Nanobody design against a DUF306 domain-containing protein

The target was a DUF306 domain-containing protein from unclassified Rhodobacterales, possibly a single domain of it: MFLAALTACDSPSLRMHGANRQVVEVGGSLFAVHWRGDEVEIYRTSIELSPSMSLTFAKATRAVEIATGCRVENGSLGGDVALMTARLECPGA

The starting nanobody, numbered sequentially along its chain, was: QVQLQESGGGLVQAGGSLRLSCAASGSTSGISDMGWYRQAPGKLRELVAAIFSDGNTWYADSVKGRFTISRDNAKNTVYLQMNSLKAEDTAVYYCNALEKRDGYEYEYWGQGTQVTVSS

The predicted pose of the binder on its target:
């Protein structure tokens, strides 16, 4: 019995108000990717019990690349399996 | 219920190549993601490459462009092609598979295979 178990709402921070947003599915996990400039916040919105942190971070990295067309700056991905933050490295930025 | 058997490790000169294989057997119908981790002496185990259930892949920055993960679903086997090997790639490599059942993820690990890169 879990409220909102089928749909997790993304709630962008004040820093991301008005930012770009895209939902991406990677390997059966859903990610809401929010970005502005070189800052990105990633919410995992799919319901997964006991998810692997390493694989969740790997999927989120891929989701960011798909959504933004940029790569994640090495070493910048942090947070937890539900809410991650990172910085982007985009061509010509 | 899932058994993973790695093969293909060994000693290789810097600049050389190896291909690791990991065959899954047993109750394999629920396997979703597969990947390779490695652990060097005195370091934490790290994810090197993963192939997800939808065919998307991920690589650690230290191996991107040199390693390729692939999967033969008919054989329940994942491969890691390792090219342009460097001394820092020396580690025990572990195959990992996830099984999704009842909303939970269950992890399975192989026993590991040693890769040693000499100069």
């Amino acid at each position: 019995m879990f409220l909102a178990a089928l749909t997790a709402c993304d709630s962008p921070s004040l820093r991301m108000h008005g930012a770009n947003r895209q939902v991406v599915e990677v390997g059966g996990s859903l990610f809401a990717v929010h970005w502005r400039g070189d800052e990105v916040e990633i919410y995992r919105t799919s319901i997964e019990l006991s998810p692997s942190m390493s694989l969740t971070f790997a999927k989120a990295t891929r989701a960011v690349e798909i959504a933004t067309g940029c790569r994640v700056e090495n070493g910048s991905l942090g947070g937890d399996v539900a809410l991650m933050t990172a910085r982007l490295e985009c061509p010509g930025a | 219920q899932v058994q993973l058997q790695e093969s293909g490790g060994g000693l290789v000169q810097a600049g050389g190549s190896l291909r690791l294989s990991c065959a899954a057997s047993g109750s394999t119908s629920g396997i979703s993601d597969m990947g390779w981790y490695r652990q060097a002496p005195g370091k934490l185990r790290e994810l090197v490459a993963a192939i997800f259930s939808d065919g998307n892949t991920w690589y650690a920055d230290s191996v991107k462009g040199r390693f390729t993960i692939s999967r033969d679903n008919a054989k329940n086997t994942v491969y890691l092609q390792m090219n342009s090997l460097k001394a820092e790639d020396t580690a025990v490599y572990y195959c990992n598979a996830l099984e999704k059942r009842d909303g939970y993820e269950y992890e399975y690990w192989g026993q590991g295979t040693q890769v040693t890169v000499s100069s």

All structures and effects described here came from a prediction model and may not reflect real binding.

From what the model said, Gly103Leu with Glu107Leu, both in the binder's CDR3, likely diminished binding greatly. Gly103 had only grazed target Leu49, and Glu107 target Ser52. With the leucines, the model could not place the binder reliably, a large effect that such slight contacts did not explain. The starting design remained the template, the best design so far and the basis for the next variant.

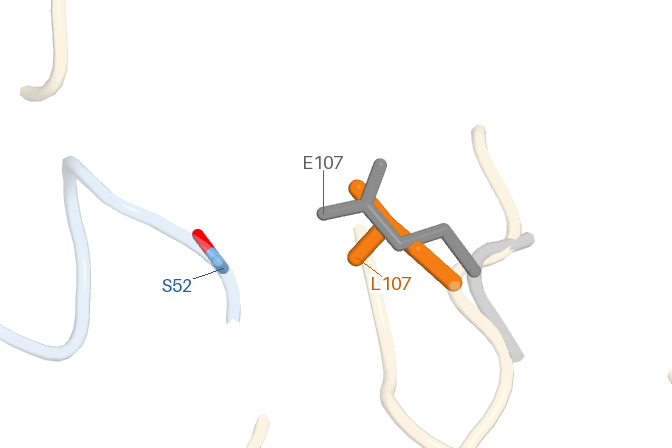
Glu107Leu near target Ser52, overlaid on the template's pose, with the old side chain gray, the new one orange and target residues blue. These views use one predicted model apiece and draw its polar contacts as dashes; the text goes by what most predictions agree on, which may be fewer bonds.

Provided Glu105Asp was present, the binder's hold on the target was predicted to tighten. In CDR3, Glu105 had sat near target Glu48, a pairing of like charges. Aspartate kept that pairing, but its backbone formed a hydrogen bond to target Ser50, perhaps because the shorter side chain let the loops settle together. This variant became the template.

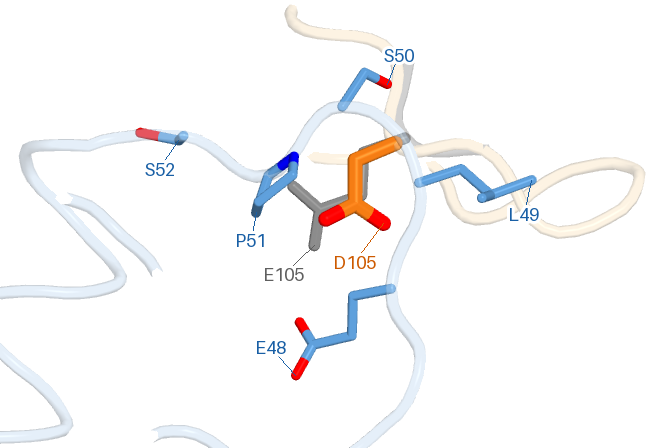
Glu105Asp beside target residues Glu48 to Ser52.

With Phe52Gln and Glu107Tyr introduced, predicted affinity fell sharply. Phe52, in CDR2, had rested against target Val26, Gly27, Ala58 and Lys59, bridging a strand, a loop and a helix, while Glu107 had hydrogen-bonded to target Ser52. No dependable complex emerged. Polar glutamine was plausibly a poor substitute for the ring, though either replacement could have contributed.

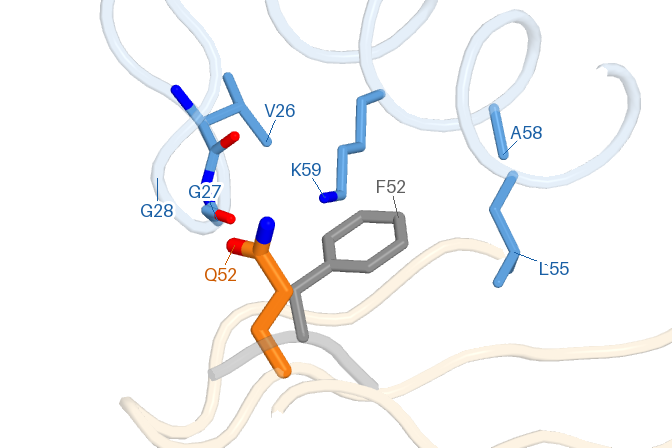
Phe52Gln overlaid on the template's pose, near target Val26, Gly27, Ala58 and Lys59.

As far as predicted binding went, Trp58Phe with Tyr104Leu was about neutral. In CDR2, phenylalanine covered target Ala58 and Thr61 as tryptophan had, and in CDR3, leucine took over tyrosine's contact with target Leu49. Nonpolar bulk seemed sufficient at both sites, although binder Leu47 lost touch with target Leu55. The template was unchanged.

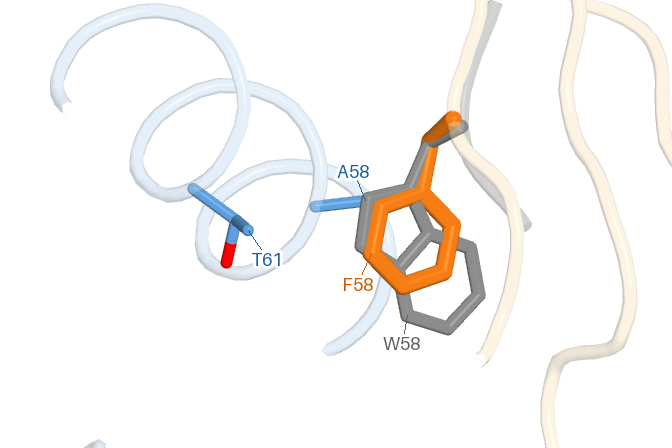
Trp58Phe beside target Ala58 and Thr61.

Phe52Met with Asp105Glu probably made a much worse binder, by the model's estimate. The variant gave up the ring lying across target Val26, Gly27, Ala58 and Lys59 and undid the earlier gain at binder position 105, and its placement became uncertain. Glu105 had been compatible with a bound pose in the starting design, so suspicion fell mainly on methionine, which is hydrophobic but neither flat nor rigid.

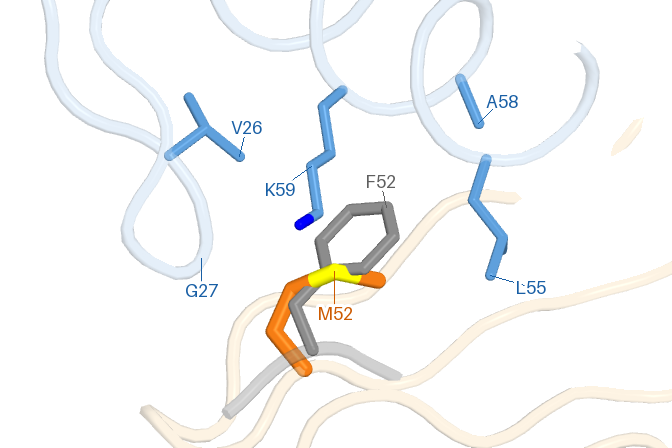
Phe52Met overlaid on the template's pose, near target Val26, Gly27, Ala58 and Lys59.

The model suggested that Ser53Thr had little effect on binding. Both side chains at this CDR2 position only brushed target Gly27 and Gly28, so the added methyl group apparently found little to do. Binder Leu47 again lost its contact with target Leu55, and the template kept serine.

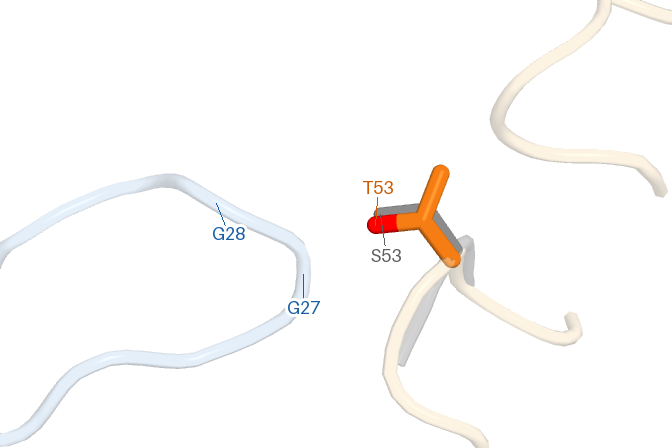
Ser53Thr beside target Gly27 and Gly28.

With Asn56Ser and Asp105Glu present, the binder's hold was expected to loosen considerably. Asn56, in CDR2, had lain against target Val26 and Arg62 and hydrogen-bonded to the arginine. Serine, apparently too short, merely skimmed target Val26 and Gly27. Glu105 meanwhile lost the backbone hydrogen bond to target Ser50 and stayed near Glu48, so the interface thinned in both loops.

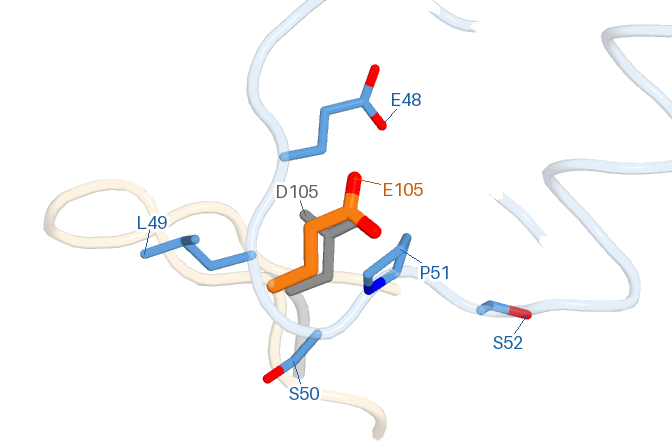
Asp105Glu beside target residues Glu48 to Ser52.

Once Asn56Met and Tyr104Arg were introduced, computed affinity rose. Methionine gave up the hydrogen bond to target Arg62 but reached a hydrophobic patch formed by target Val26 and Ile66. Arg62 instead gained a hydrogen bond from the backbone of binder Thr57 and contact with binder Trp58. Arg104 still leaned on target Leu49, as its long aliphatic stem allows. Their separate contributions were unknown, and both replacements entered the template.

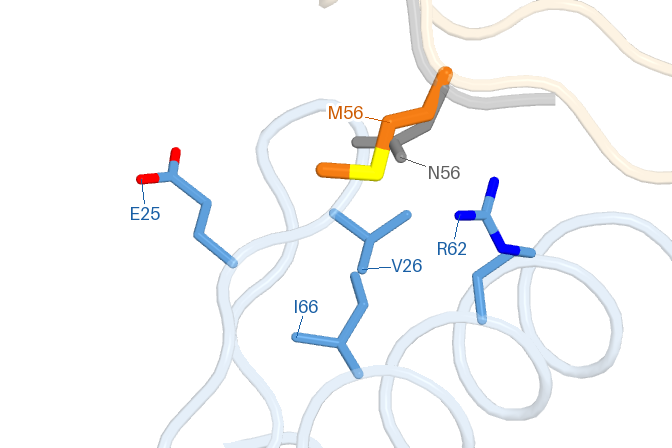
Asn56Met among target Glu25, Val26, Arg62 and Ile66.

For predicted binding, Met56Leu with Trp58Lys was strongly detrimental. Met56 had contacted target Val26 and Ile66, and Trp58 had covered target Ala58, Thr61 and Arg62, but the variant had no trustworthy pose. Lysine may have been unsuitable because it put a positive charge near target Arg62 in place of an aromatic surface. Branched leucine may also have fitted less well than methionine.

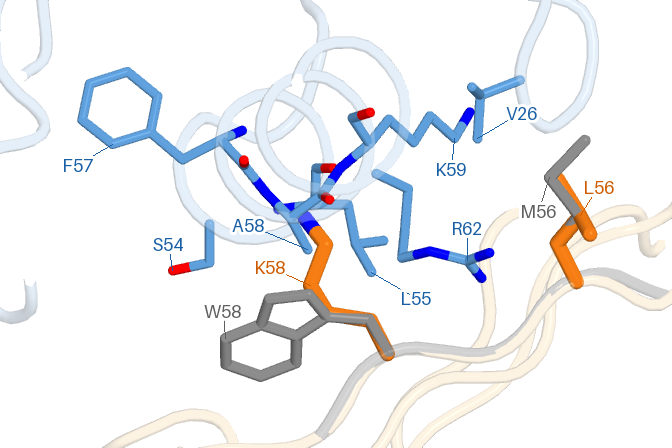
Trp58Lys and Met56Leu overlaid on the template's pose, near target Val26, Ala58, Lys59 and Arg62.

Gly103Asn with Asp105Asn was modelled as probably a better binder. Both positions formed main-chain hydrogen bonds with the backbone of target Leu49, before and after the change. Asn105, however, no longer set a negative charge beside target Glu48, a plausible source of the gain, although Asn103 could have helped. The improvement came despite binder Lys64 now lying near the like-charged target Arg71. This variant became the template.

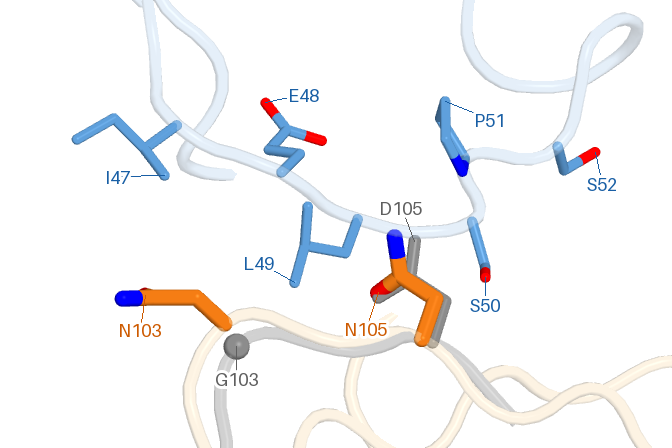
Asp105Asn and Gly103Asn along target residues Ile47 to Ser52.

According to the model, Asn96Val with Asn103Leu likely weakened binding severely. At the base of CDR3, Asn96 had lightly touched target Leu55, whereas valine made no consistent contact. Leu103 kept the backbone bond to target Leu49, but neighbouring binder Arg104 lost a hydrogen bond to target Ser50. Leucine at 103 had now appeared in two poor variants, though never alone.

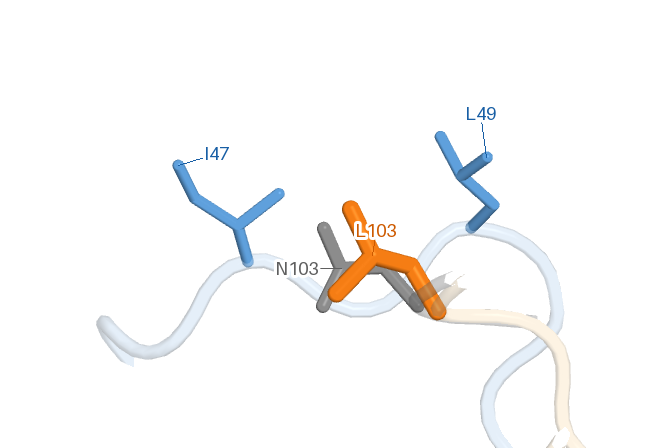
Asn103Leu beside target Ile47 and Leu49.

Given Asn96Leu and Leu98Gly, the binder's grip was predicted to loosen. Leu96 pressed against target Leu55, but removing the Leu98 side chain emptied an existing CDR3 contact with that residue, and binder Leu47 also drew away from it. Binder Asp33 gained contact with target Leu55, Tyr37 a hydrogen bond to target Ser54, and Asn105 contact with target Pro51. These gains apparently did not make up for the original hydrophobic cover.

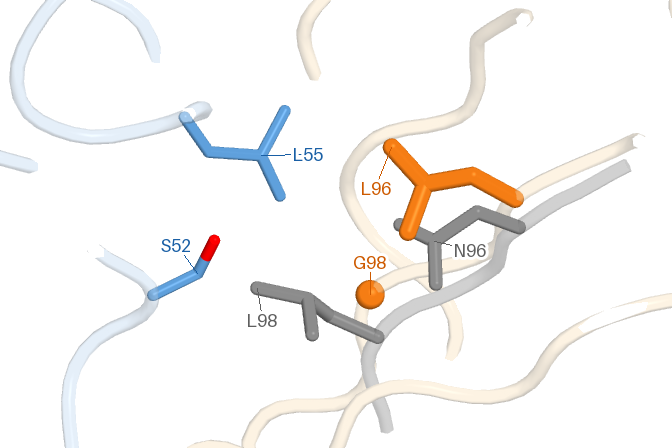
Leu98Gly and Asn96Leu near target Ser52 and Leu55.

With Phe52Ile and Arg104Lys in place, modelled affinity dropped steeply. The binder could no longer be positioned with confidence. Branched isoleucine probably could not reproduce the ring's fit over target Val26, Gly27, Ala58 and Lys59. Lysine kept arginine's charge but may not have preserved its contact with target Leu49 or its hydrogen bond to Ser50.

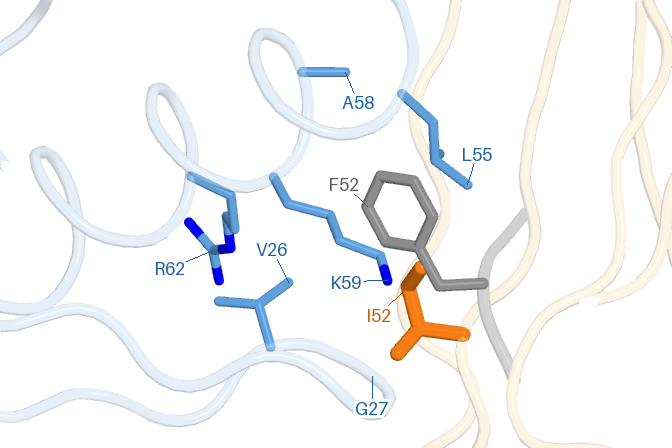
Phe52Ile near target Val26, Gly27, Ala58 and Lys59.

As far as binding the target went, Phe52Trp was predicted to be highly detrimental. Tryptophan kept phenylalanine's contacts and also reached target Arg62, but binder Ser53 lost its hydrogen bond to the backbone of target Gly27. This lone replacement suggested that aromatic character was not enough: the larger ring may have nudged CDR2 out of position.

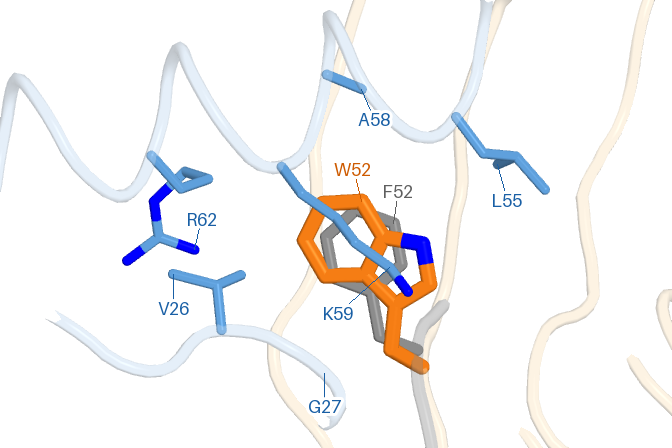
Phe52Trp among target Val26, Gly27, Ala58, Lys59 and Arg62.

Asn105Gly probably gave a worse binder in the model. Glycine lost the backbone bond to target Leu49 and only grazed Leu49 and Ser50. Binder Asn103 also lost its bond to Leu49, and Arg104 let go of both target residues. Glycine's flexibility may have unsettled the whole stretch, illustrating how a backbone contact can depend on the side chain.

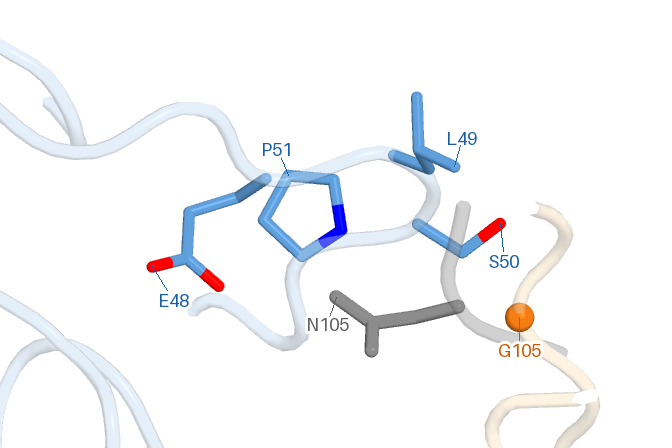
Asn105Gly beside target residues Glu48 to Pro51.

The model indicated that Ala50Ile likely reduced binding drastically. Ala50, in CDR2, had just reached target Leu55, and with isoleucine no credible pose was found. The light contact may have marked a tight space with no room for a branched side chain.

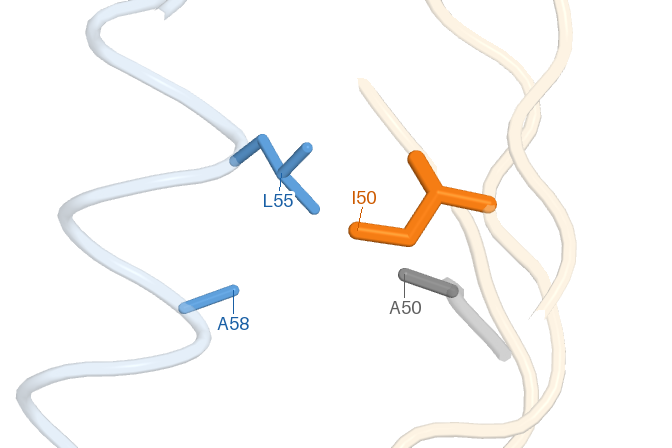
Ala50Ile near target Leu55 and Ala58.

Provided Asn105Asp and Glu107Thr were present, the hold on the target was expected to slacken greatly. Asp105 brought negative charge back beside target Glu48 and lacked the backbone bond to Leu49, while Thr107 lost glutamate's faint contact with target Ser52. Farther away, binder Leu47 parted from target Leu55 and Met56 from target Arg62, and Lys64 left target Arg71. Repulsion fitted the result, but the threonine's share was unknown.

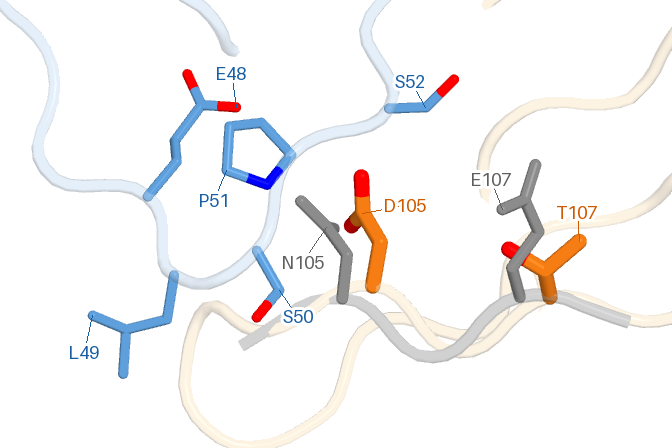
Asn105Asp and Glu107Thr near target residues Glu48 to Ser52.

With Asp33Ser and Phe52Tyr introduced, predicted affinity fell a long way. The binder adopted a different pose. Asp33, in CDR1, had formed a salt bridge with target Lys59, whereas serine hydrogen-bonded to target Arg62. Tyr52 reached Arg62 too, but left target Gly27. Losing the charge pair, accommodating the new hydroxyl on the ring, or both could have driven the shift.

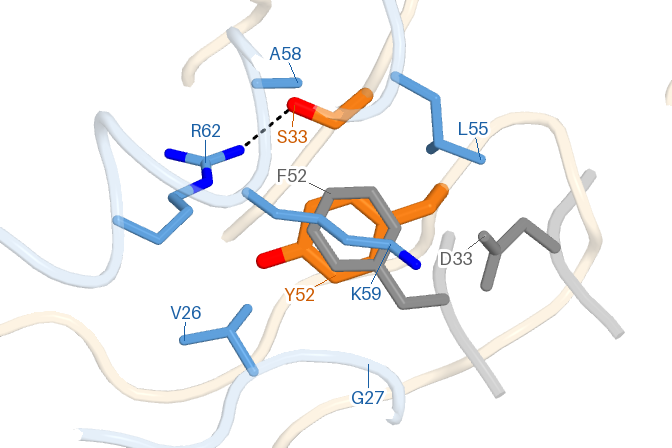
Phe52Tyr and Asp33Ser near target Val26, Gly27, Lys59 and Arg62.

For binding, Asp54Asn with Asn103Asp was computed to be detrimental. In CDR2, Asn54 still touched target Gly27 but lost aspartate's hydrogen bond to its backbone, and binder Phe52 slipped off that glycine. Asp103 kept its bond to target Leu49 and gained contact with target Ile47, but added negative charge near the loop bearing Glu48. Either change could have accounted for the decline.

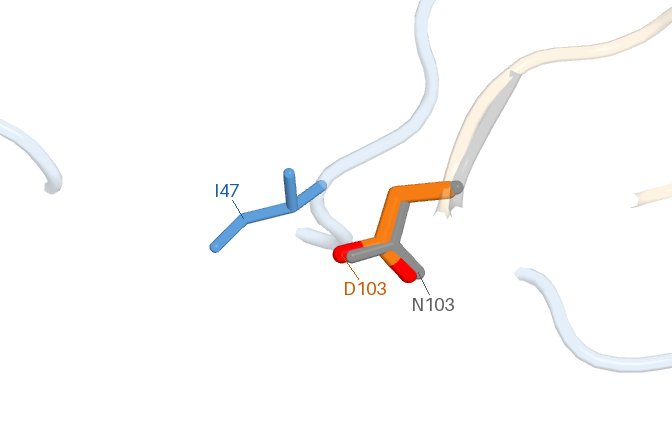
Asn103Asp beside target Ile47.

The best design overall was the template carrying Asn56Met, Gly103Asn, Tyr104Arg and Glu105Asn, the last reached by way of aspartate. It was predicted to bind far better than the starting design, with a confidently modelled interface.

Its sequence was: QVQLQESGGGLVQAGGSLRLSCAASGSTSGISDMGWYRQAPGKLRELVAAIFSDGMTWYADSVKGRFTISRDNAKNTVYLQMNSLKAEDTAVYYCNALEKRDNRNYEYWGQGTQVTVSS

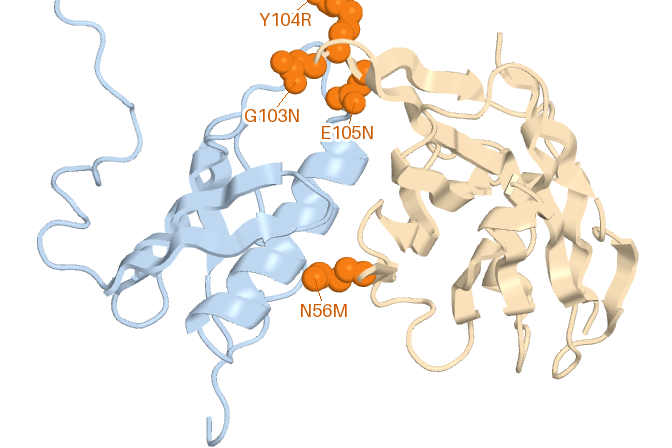
The whole final complex, with the target pale blue, the binder pale orange and side chains that differ from the start as orange spheres.

The predictions favored phenylalanine at binder position 52, against target Val26, Gly27, Ala58 and Lys59. Every variant that altered it fared far worse, although only tryptophan was tried alone. Around it, the favored design had Asp33 paired with target Lys59, Ser53 and Asp54 bonded to the backbone of target Gly27, and a long hydrophobic Met56 reaching target Val26 and Ile66. An aromatic ring suited position 58, over the target helix. Binder Leu47 and Leu98 covered target Leu55, with a small alanine preferred at 50. From the framework, Tyr37 met target Ser54 and Asp61 paired with target Arg71.

Along the target loop from Glu48 to Ser50, the predictions favored neutral, polar asparagines at binder positions 103 and 105, whose backbones bonded to target Leu49. Between them belonged a side chain able to lie against that leucine, with arginine also bonding to target Ser50. They disfavored negative charge or glycine at 105 and extra bulk at 50 or 52. On the weaker evidence of paired replacements, they also argued against lysine at 58, leucine at 103, shortening 56 or 98, and giving up the acidic side chains at 33, 54 and 107.